Client: The target is a response regulator from Agriterribacter: MTGKKIFILDDDRDILDSMRMVLEFKGYTIHTSASVENLKHISEKDPDLLLIDLWMSGVDGSDICRQLKNNTQTRHIPVVIISANANIKELSLNCKADGYLSKPFEIDELLSTVQRYTSNT

My starting antibody Fv, numbered sequentially along each chain, is: VH: EVQLLESGGGLVQPGGSLRLSCAASGFTSYPTFMSWVRQAPGKGLEWVSAINWDGGKTYYADSVKGRFTISRDNSKNTLYLQMNSLRAEDTAVYYCARLGVKPGEDKELWGRGTLVTVSS VL: QSVLTQPPSVSAAPGQKVTISCSGSSSKSGFFLPSWYQQLPGTAPKLLIYDNYKRESGIPDRFSGSKSGTSATLGITGLQTGDEADYYCGTFDVSGGNWVFGGGTKLTVL

This is the structural model for those sequences.
Amino acid sequence: MTGKKIFILDDDRDILDSMRMVLEFKGYTIHTSASVENLKHISEKDPDLLLIDLWMSGVDGSDICRQLKNNTQTRHIPVVIISANANIKELSLNCKADGYLSKPFEIDELLSTVQRYTSNT
Amino acid sequence: EVQLLESGGGLVQPGGSLRLSCAASGFTSYPTFMSWVRQAPGKGLEWVSAINWDGGKTYYADSVKGRFTISRDNSKNTLYLQMNSLRAEDTAVYYCARLGVKPGEDKELWGRGTLVTVSS
Amino acid sequence: QSVLTQPPSVSAAPGQKVTISCSGSSSKSGFFLPSWYQQLPGTAPKLLIYDNYKRESGIPDRFSGSKSGTSATLGITGLQTGDEADYYCGTFDVSGGNWVFGGGTKLTVL
């Protein structure tokens, strides 16, 4: 039985809608946000995985990841960062992300990444 | 195991309306992405519409946009398709489906279909 | 109809191998993850292969899937008369936010 909850922080509507539909098709429950304001309540949502796009207007996703990993209420939540930045591996290590997904990615890569970080049943 | 059962099909005149229902039964269920798929007599499969787990996002094939409305009532484990301004080309068996094999499961789910006939 | 093109029919003798192709539109991105369905007369479609190559539970390993670019192939070895059915490919089309099915292929086992 799945029903794993994934929270996606990304302000690119086209990519977000495509990821949501694919992941919902695969049986995940998807919550999305284009704004960091909704992260104030992330422990209440209790997601099984956070996907954070580093390219957000006015917001540095690696700083968000770092803040989540430094907070005792949220540091247990797996975080995967998503970026087209050539330095994404280094950025991932610096912000203590659990993994990363380089753009452009194949649908297989998205699905295997999500399954890796939600498999605990 | 969860079973899907469609109802509400029948004969209707062009320009008329029908509302299809799909009931999920058989065990515990949680809201998931759900679809309607149709098949005209002697023709292939055509995806029609989908709705996400809480109903916040809906998706439609171009052939039905503006005429069909998908909705769900999770308290009743029921999916709906409101079909308005029906045309002859909407004649088909309509299947309710939970497409895809989810992690930890071994089958996708299809109903047995309900026939909609649009004819004068 | 769909942007997925399948041959309308294929045939082969019992025990032989057959392949069924599924070709996507040249205008689509490389985001392609095909599924394959079997439909016996009077029944709902049955999923055979999902995520390109994975078999649904209970599907024998003589059914296989593969892809190259936006083209997919269903392979069936050791053909049996019970394999006579219509076969559809399907995929999520990220460019339109839609699911699409191919037009279907009738397999005749002679």

Consultant: Every structure and outcome here is a computed prediction, with no binding measurements behind it.

Client: Heavy-chain Gly104 in CDR-H3 grazes target Met1. Would Gly104→Asp loosen the predicted grip?

Consultant: Yes, it would. No reliable pose emerges, so the cause is uncertain, but the loop may need glycine's flexibility. The starting design remains the baseline.

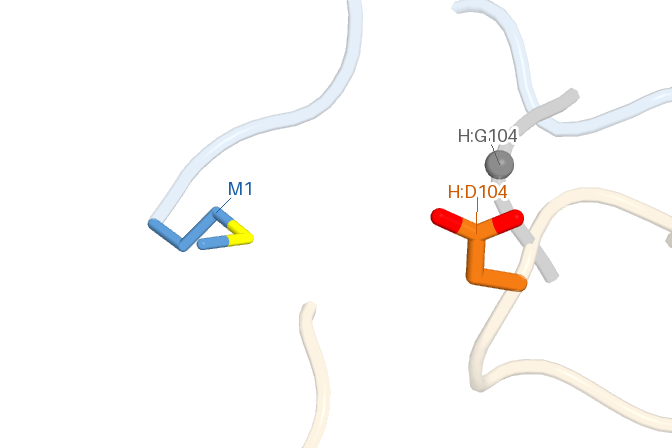
Heavy-chain Gly104→Asp near target Met1, with the old side chain gray, the new one orange and target residues blue. Throughout, dashed lines are the polar contacts of just the one model drawn; a bond that most other predictions lack is treated as absent in the text.

Client: Heavy-chain Gly100, in the same loop, brushes target Phe25. Does Gly100→Thr bind better or worse than the baseline?

Consultant: Worse, by prediction, and again without a dependable pose. There may be little room for a side chain here.

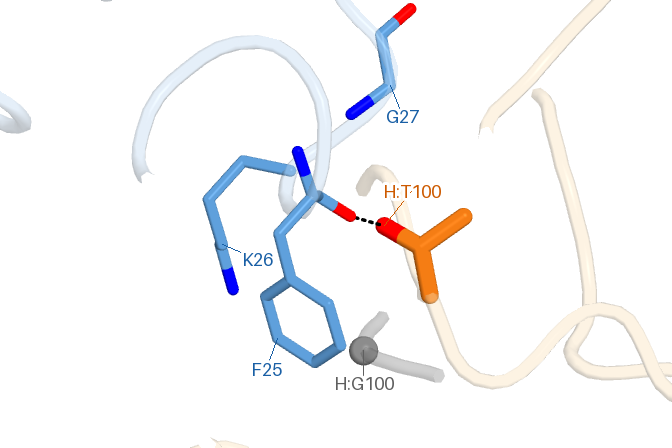
Heavy-chain Gly100→Thr beside target Phe25, Lys26 and Gly27.

Client: Take heavy-chain Gly100→Glu with light-chain Phe31→Tyr, Phe32→Leu and Gly97→Ala. Phe31 rests on target Ile107, while Gly100, Phe32 and Gly97 only skim target Phe25, Ile107 and Met21, respectively. Does this hurt or help?

Consultant: It hurts predicted binding badly, leaving no credible pose. Crowding at heavy-chain position 100 could contribute, but no single substitution can be blamed.

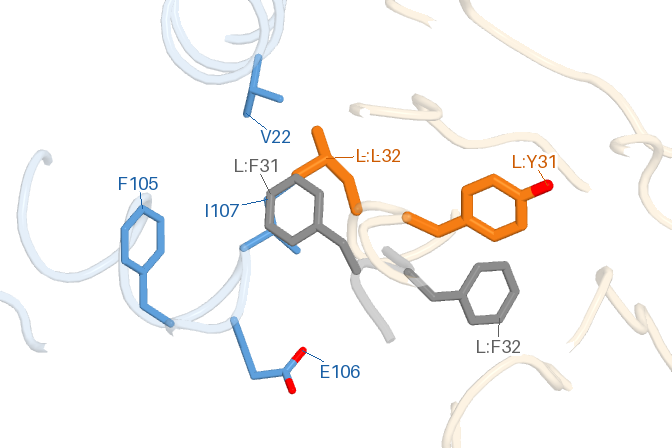
Light-chain Phe32→Leu and Phe31→Tyr, overlaid on the baseline's pose, with target Val22, Phe105, Glu106 and Ile107.

Client: Heavy-chain Lys102 in CDR-H3 lies against target Lys26. Evaluate Lys102→Leu.

Consultant: It probably underperforms the baseline by a wide margin. The model cannot place it with confidence, and the contacts don't explain why.

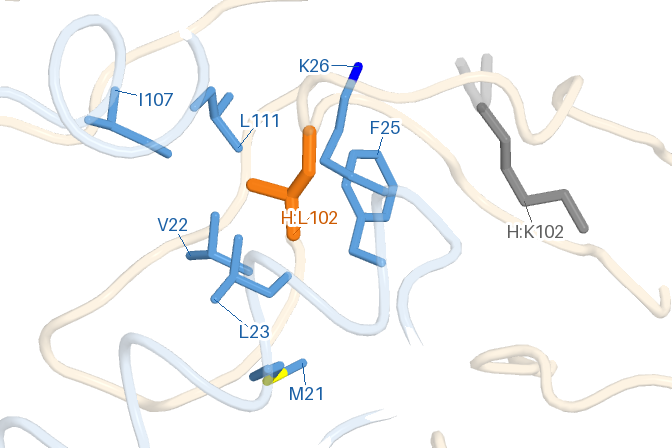
Heavy-chain Lys102→Leu, overlaid on the baseline's pose, with target residues including Phe25 and Lys26.

Client: Light-chain Trp99 in CDR-L3 sits against target Phe25. Would Trp99→Tyr lose grip?

Consultant: No, the modelled grip tightens, and this becomes the baseline. Tyrosine keeps the contact with target Phe25, so perhaps its smaller aromatic ring simply fits better.

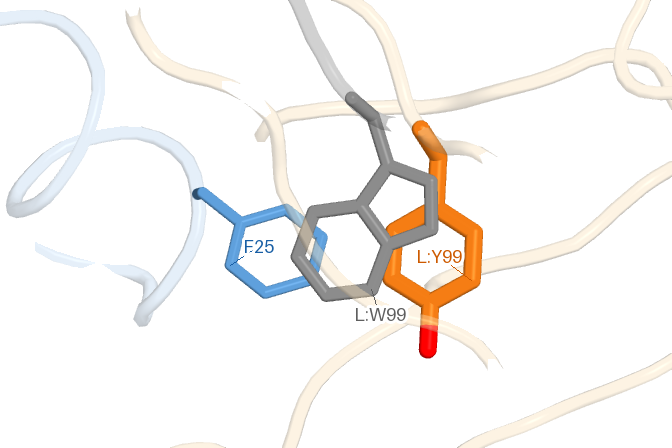
Light-chain Trp99→Tyr beside target Phe25.

Client: Consider heavy-chain Thr28→Lys with light-chain Phe31→Met, Asp51→Tyr and Gly97→Leu. Thr28 has no lasting contact. Phe31 covers target Ser18, Val22 and Ile107, Asp51 forms a salt bridge with target Lys26, and Gly97 grazes target Met21. Better or worse?

Consultant: Worse; predicted binding drops. Heavy-chain Lys28 stays clear of the target. On the light chain, Met31 keeps only target Ile107, Tyr51 leans on target Lys26 and Leu111, and Leu97 reaches target Asp17 and Met21. Heavy-chain Lys57 gains a salt bridge to target Asp17, but the lost bridge to Lys26 and the thinner hydrophobic cover may outweigh such gains.

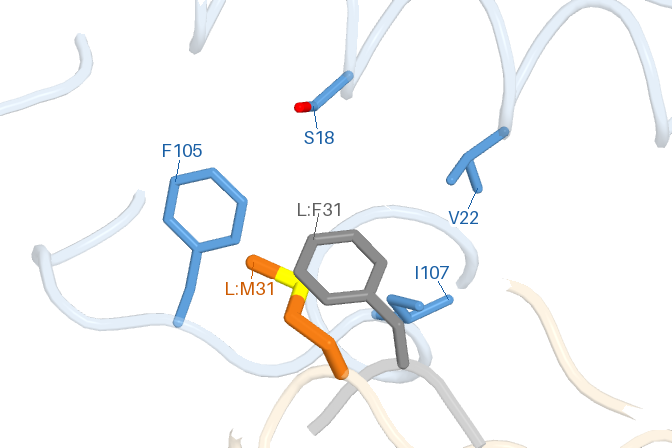
Light-chain Phe31→Met with target Ser18, Val22, Phe105 and Ile107.

Client: Light-chain Tyr99 now meets target Phe25. Does Tyr99→Leu hurt or help?

Consultant: It hurts in the prediction, so tyrosine stays. Leucine still touches target Phe25, which suggests that this spot prefers a flat aromatic ring to a branched aliphatic group.

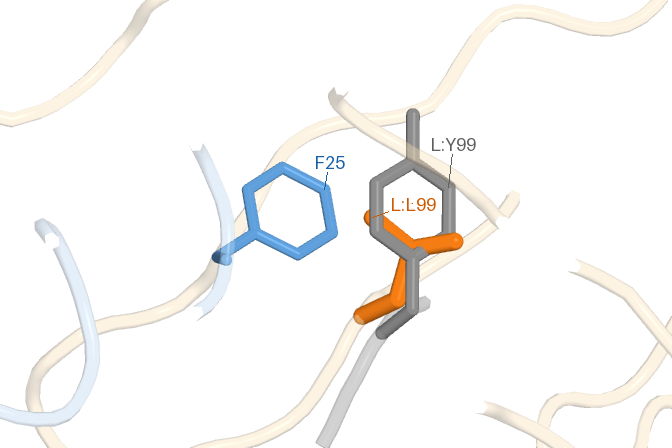
Light-chain Tyr99→Leu beside target Phe25.

Client: Light-chain Asp51 in CDR-L2 pairs with target Lys26. How does Asp51→Val alone compare?

Consultant: It probably falls far below the baseline, with no trustworthy pose. Valine can neither balance the lysine's charge nor hydrogen-bond to it through its side chain, so that salt bridge likely matters.

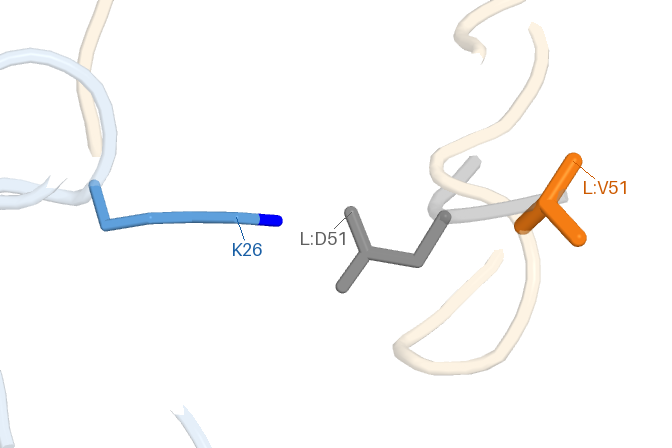
Light-chain Asp51→Val near target Lys26.

Client: Light-chain Phe92 in CDR-L3 nestles against Met21, Val22 and Phe25 on a target helix. Would Phe92→Tyr loosen the grip?

Consultant: Yes, the computed grip loosens. Tyrosine keeps target Met21 and Val22 but loses Phe25, and heavy-chain Tyr30 slips off target Thr2 and Gly3. The added hydroxyl may be too long or polar for this greasy patch.

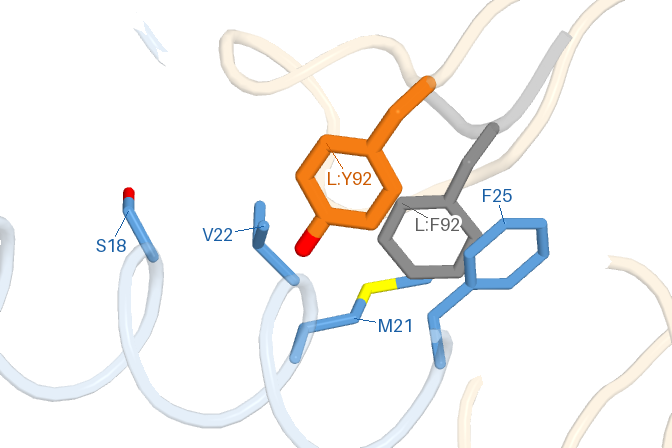
Light-chain Phe92→Tyr with target Ser18, Met21, Val22 and Phe25.

Client: Light-chain Gly30 in CDR-L1 hydrogen-bonds to target Ile107, backbone to backbone. Does Gly30→Ser bind better or worse?

Consultant: Neither; it is predicted to be about the same, and glycine stays. The hydrogen bond survives, as it needs no side chain, and a new contact with target Glu106 apparently adds little.

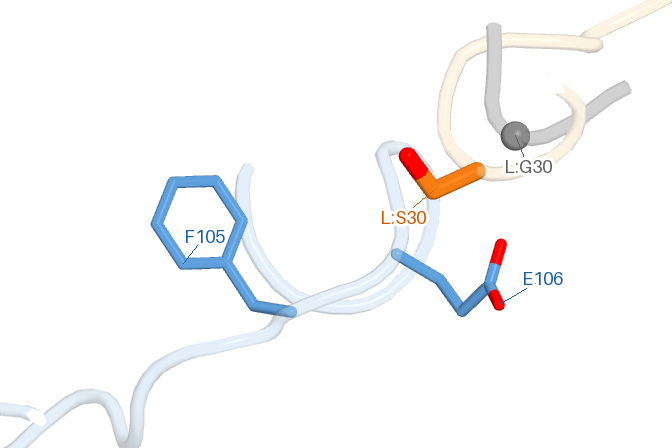
Light-chain Gly30→Ser near target Phe105 and Glu106.

Client: Heavy-chain Leu99 in CDR-H3 presses on target Phe25. Say whether Leu99→Ile hurts or helps.

Consultant: It hurts modelled binding, although the contact remains. Isoleucine branches closer to the backbone, so shape may matter here as well as hydrophobicity.

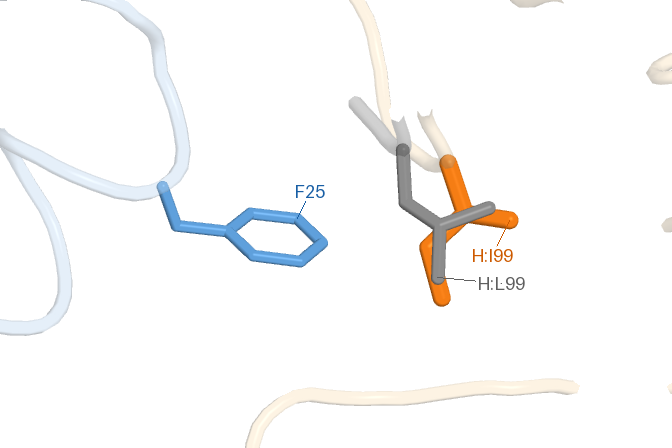
Heavy-chain Leu99→Ile beside target Phe25.

Client: Evaluate heavy-chain Trp53→Asn and Pro103→Asp with light-chain Phe92→Leu and Gly97→Lys. Trp53 lies on target Glu24, Thr29 and His31, hydrogen-bonding to Glu24 and the Ile30 backbone. Pro103 rests on target Tyr28, Phe92 on target Met21, Val22 and Phe25, and Gly97 grazes target Met21.

Consultant: This variant probably outperforms the baseline, and all four substitutions carry forward. Heavy-chain Asp103 hydrogen-bonds to target Gln115, while Asn53 only skims target Glu24 and Thr29. Light-chain Leu92 keeps the whole hydrophobic patch, and Lys97 brushes target Asp17 and Met21. The new hydrogen bond and a positive charge near Asp17 may help, but the credit cannot be divided. The tryptophan's broad contacts seem dispensable in this combination.

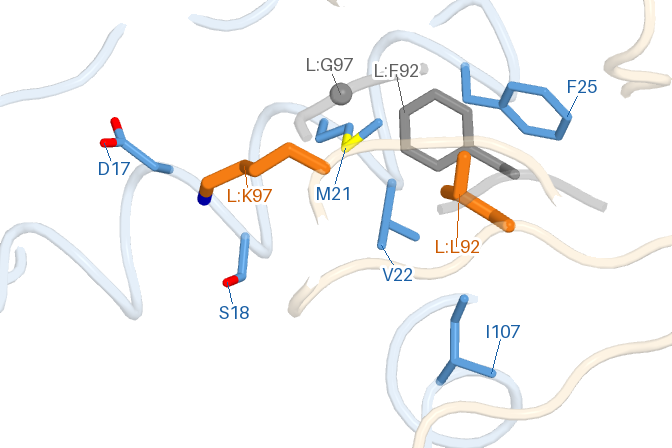
Light-chain Phe92→Leu and Gly97→Lys with target residues including Asp17, Met21, Val22 and Phe25.

Client: Heavy-chain Glu105 in CDR-H3 has no consistent contact. Would Glu105→Tyr lose grip?

Consultant: No, the predicted grip stays about the same, and glutamate is kept. Tyrosine reaches target Met1, but a chain end is often mobile and may offer little purchase.

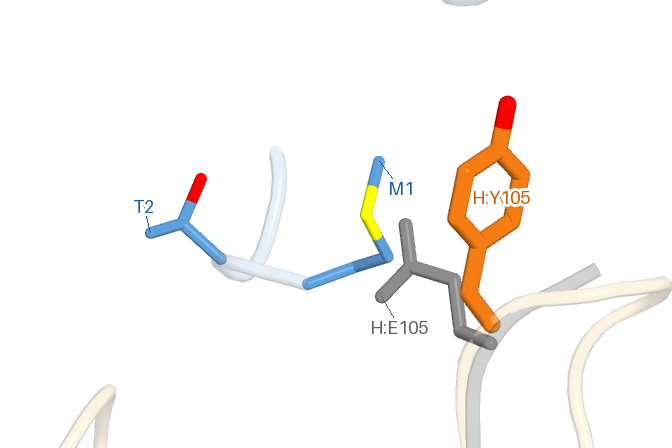
Heavy-chain Glu105→Tyr near target Met1 and Thr2.

Client: Heavy-chain Lys102 now lies against target Lys26 and Tyr28. Is Lys102→Pro better or worse?

Consultant: Better; predicted binding improves, making this the baseline. Proline only skims target Phe25, Lys26 and Gly27, but its neighbor, heavy-chain Asp103, gains a backbone hydrogen bond with target Lys26 and both hydrogen-bonds to and rests on target Tyr28. Leucine also removed the positive charge and fared badly, so proline probably works by shaping the loop.

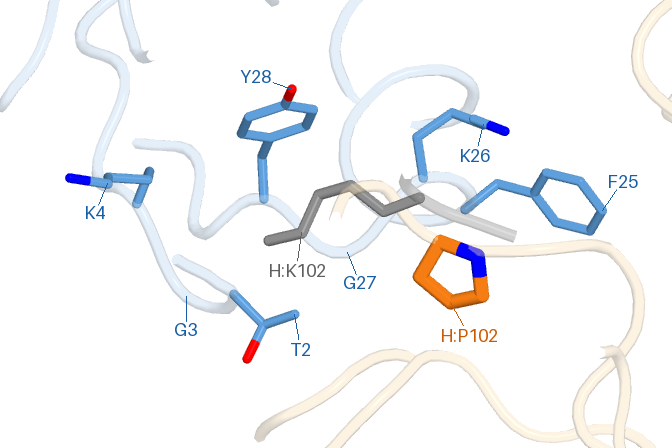
Heavy-chain Lys102→Pro with target residues including Phe25, Lys26, Gly27 and Tyr28.

Client: Take heavy-chain Tyr30→Ser, Phe33→Leu, Lys57→Ser and Gly104→Pro. Tyr30 contacts target Thr2, and Phe33 covers target Glu24 and Phe25. Lys57 sits against the like-charged target Arg20, and Gly104 grazes target Thr2. Does this hurt or help?

Consultant: It hurts computed binding. On the heavy chain, Leu33 keeps its partners and Ser57 and Tyr59 hydrogen-bond to target Glu24, but Ser30 and Pro104 make no stable contact. Heavy-chain Asp103 also loses target Lys26 and Tyr28. The adjacent new proline may distort the loop, though this variant doesn't isolate it.

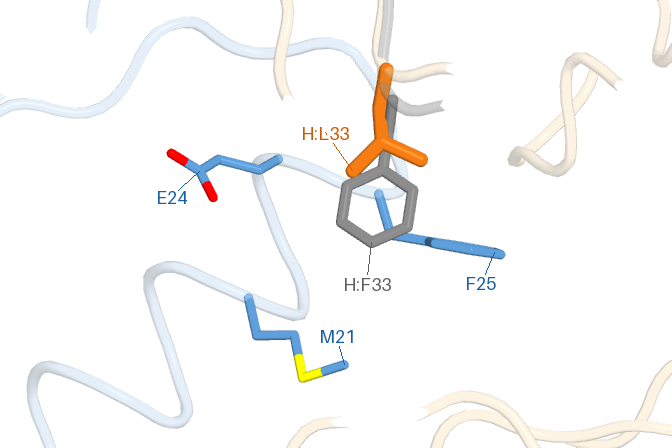
Heavy-chain Phe33→Leu with target Met21, Glu24 and Phe25.

Client: Evaluate light-chain Gly30→Arg, Phe31→Tyr, Leu33→Pro and Leu92→Tyr. Gly30 bonds to the backbone of target Ile107, and Leu33 leans on that residue. Phe31 covers target Ser18, Val22 and Ile107, and Leu92 target Met21, Val22 and Phe25.

Consultant: It probably does far worse than the baseline, and no convincing pose appears. Tyrosine at light-chain position 92 was already unfavorable, and proline could reshape CDR-L1, but the causes are entangled.

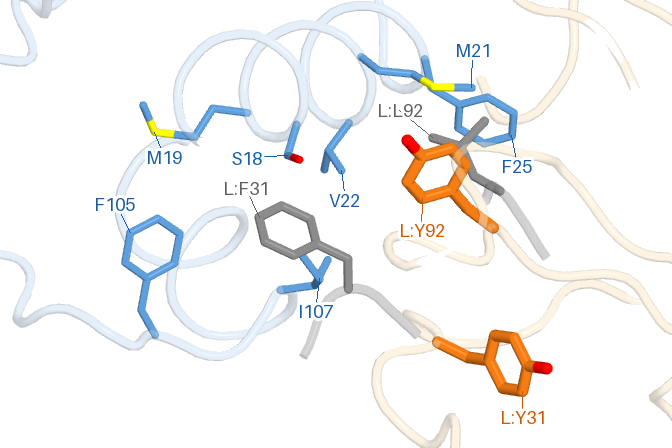
Light-chain Leu92→Tyr and Phe31→Tyr with target residues including Met21, Val22, Phe25 and Ile107.

Client: Consider heavy-chain Phe33→Asp, Pro102→His and Gly104→Thr with light-chain Asp51→Glu. Phe33 covers target Glu24 and Phe25, Pro102 skims target Phe25 through Gly27, Gly104 grazes target Thr2, and Asp51 pairs with target Lys26. Would this lose grip?

Consultant: Yes, the predicted grip loosens greatly, with no reliable pose. Heavy-chain Asp33 would bring a negative charge beside target Glu24, and CDR-H3 loses its proline. Either could contribute, and light-chain Glu51 cannot be judged separately.

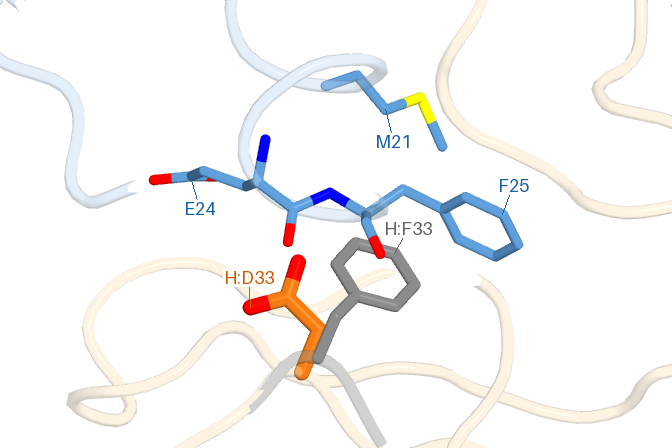
Heavy-chain Phe33→Asp, overlaid on the baseline's pose, with target Met21, Glu24 and Phe25.

Client: Which design is best overall?

Consultant: The one carrying heavy-chain Trp53→Asn, Lys102→Pro and Pro103→Asp with light-chain Phe92→Leu, Gly97→Lys and Trp99→Tyr. It is predicted to bind far better than the start, with a confidently modelled interface: VH: EVQLLESGGGLVQPGGSLRLSCAASGFTSYPTFMSWVRQAPGKGLEWVSAINNDGGKTYYADSVKGRFTISRDNSKNTLYLQMNSLRAEDTAVYYCARLGVPDGEDKELWGRGTLVTVSS VL: QSVLTQPPSVSAAPGQKVTISCSGSSSKSGFFLPSWYQQLPGTAPKLLIYDNYKRESGIPDRFSGSKSGTSATLGITGLQTGDEADYYCGTLDVSGKNYVFGGGTKLTVL

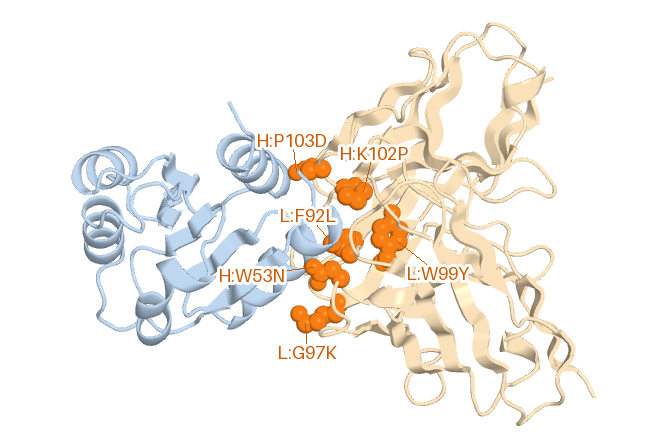
The final complex, with the target pale blue, the binder pale orange and side chains that differ from the start as orange spheres.

Client: What does this target want from a binder?

Consultant: The predictions favor well-fitted hydrophobic cover for the target helix bearing Met21, Val22 and Phe25. That means leucine at heavy-chain 99, tyrosine at light-chain 99 and a nonpolar side chain at light-chain 92, with heavy-chain Phe33 alongside. Light-chain Phe31 and Leu33 extend that cover to target Ile107.

Around this core, they favor complementary polar groups, with the clearest evidence for light-chain Asp51 opposite target Lys26. In the final model, light-chain Lys97 and Lys67 form salt bridges with target Asp17 and Asp108, while heavy-chain Asn52 and Asn53 hydrogen-bond to target Glu24 and Thr29. In CDR-H3, they favor Pro102, which appears to position Asp103 against target Lys26 and Tyr28.

They argue against replacing heavy-chain Gly100 or Gly104, putting tyrosine at light-chain 92, or removing the charge at light-chain 51. Extra contacts at the edge, with target Met1 or Glu106, bring no predicted gain.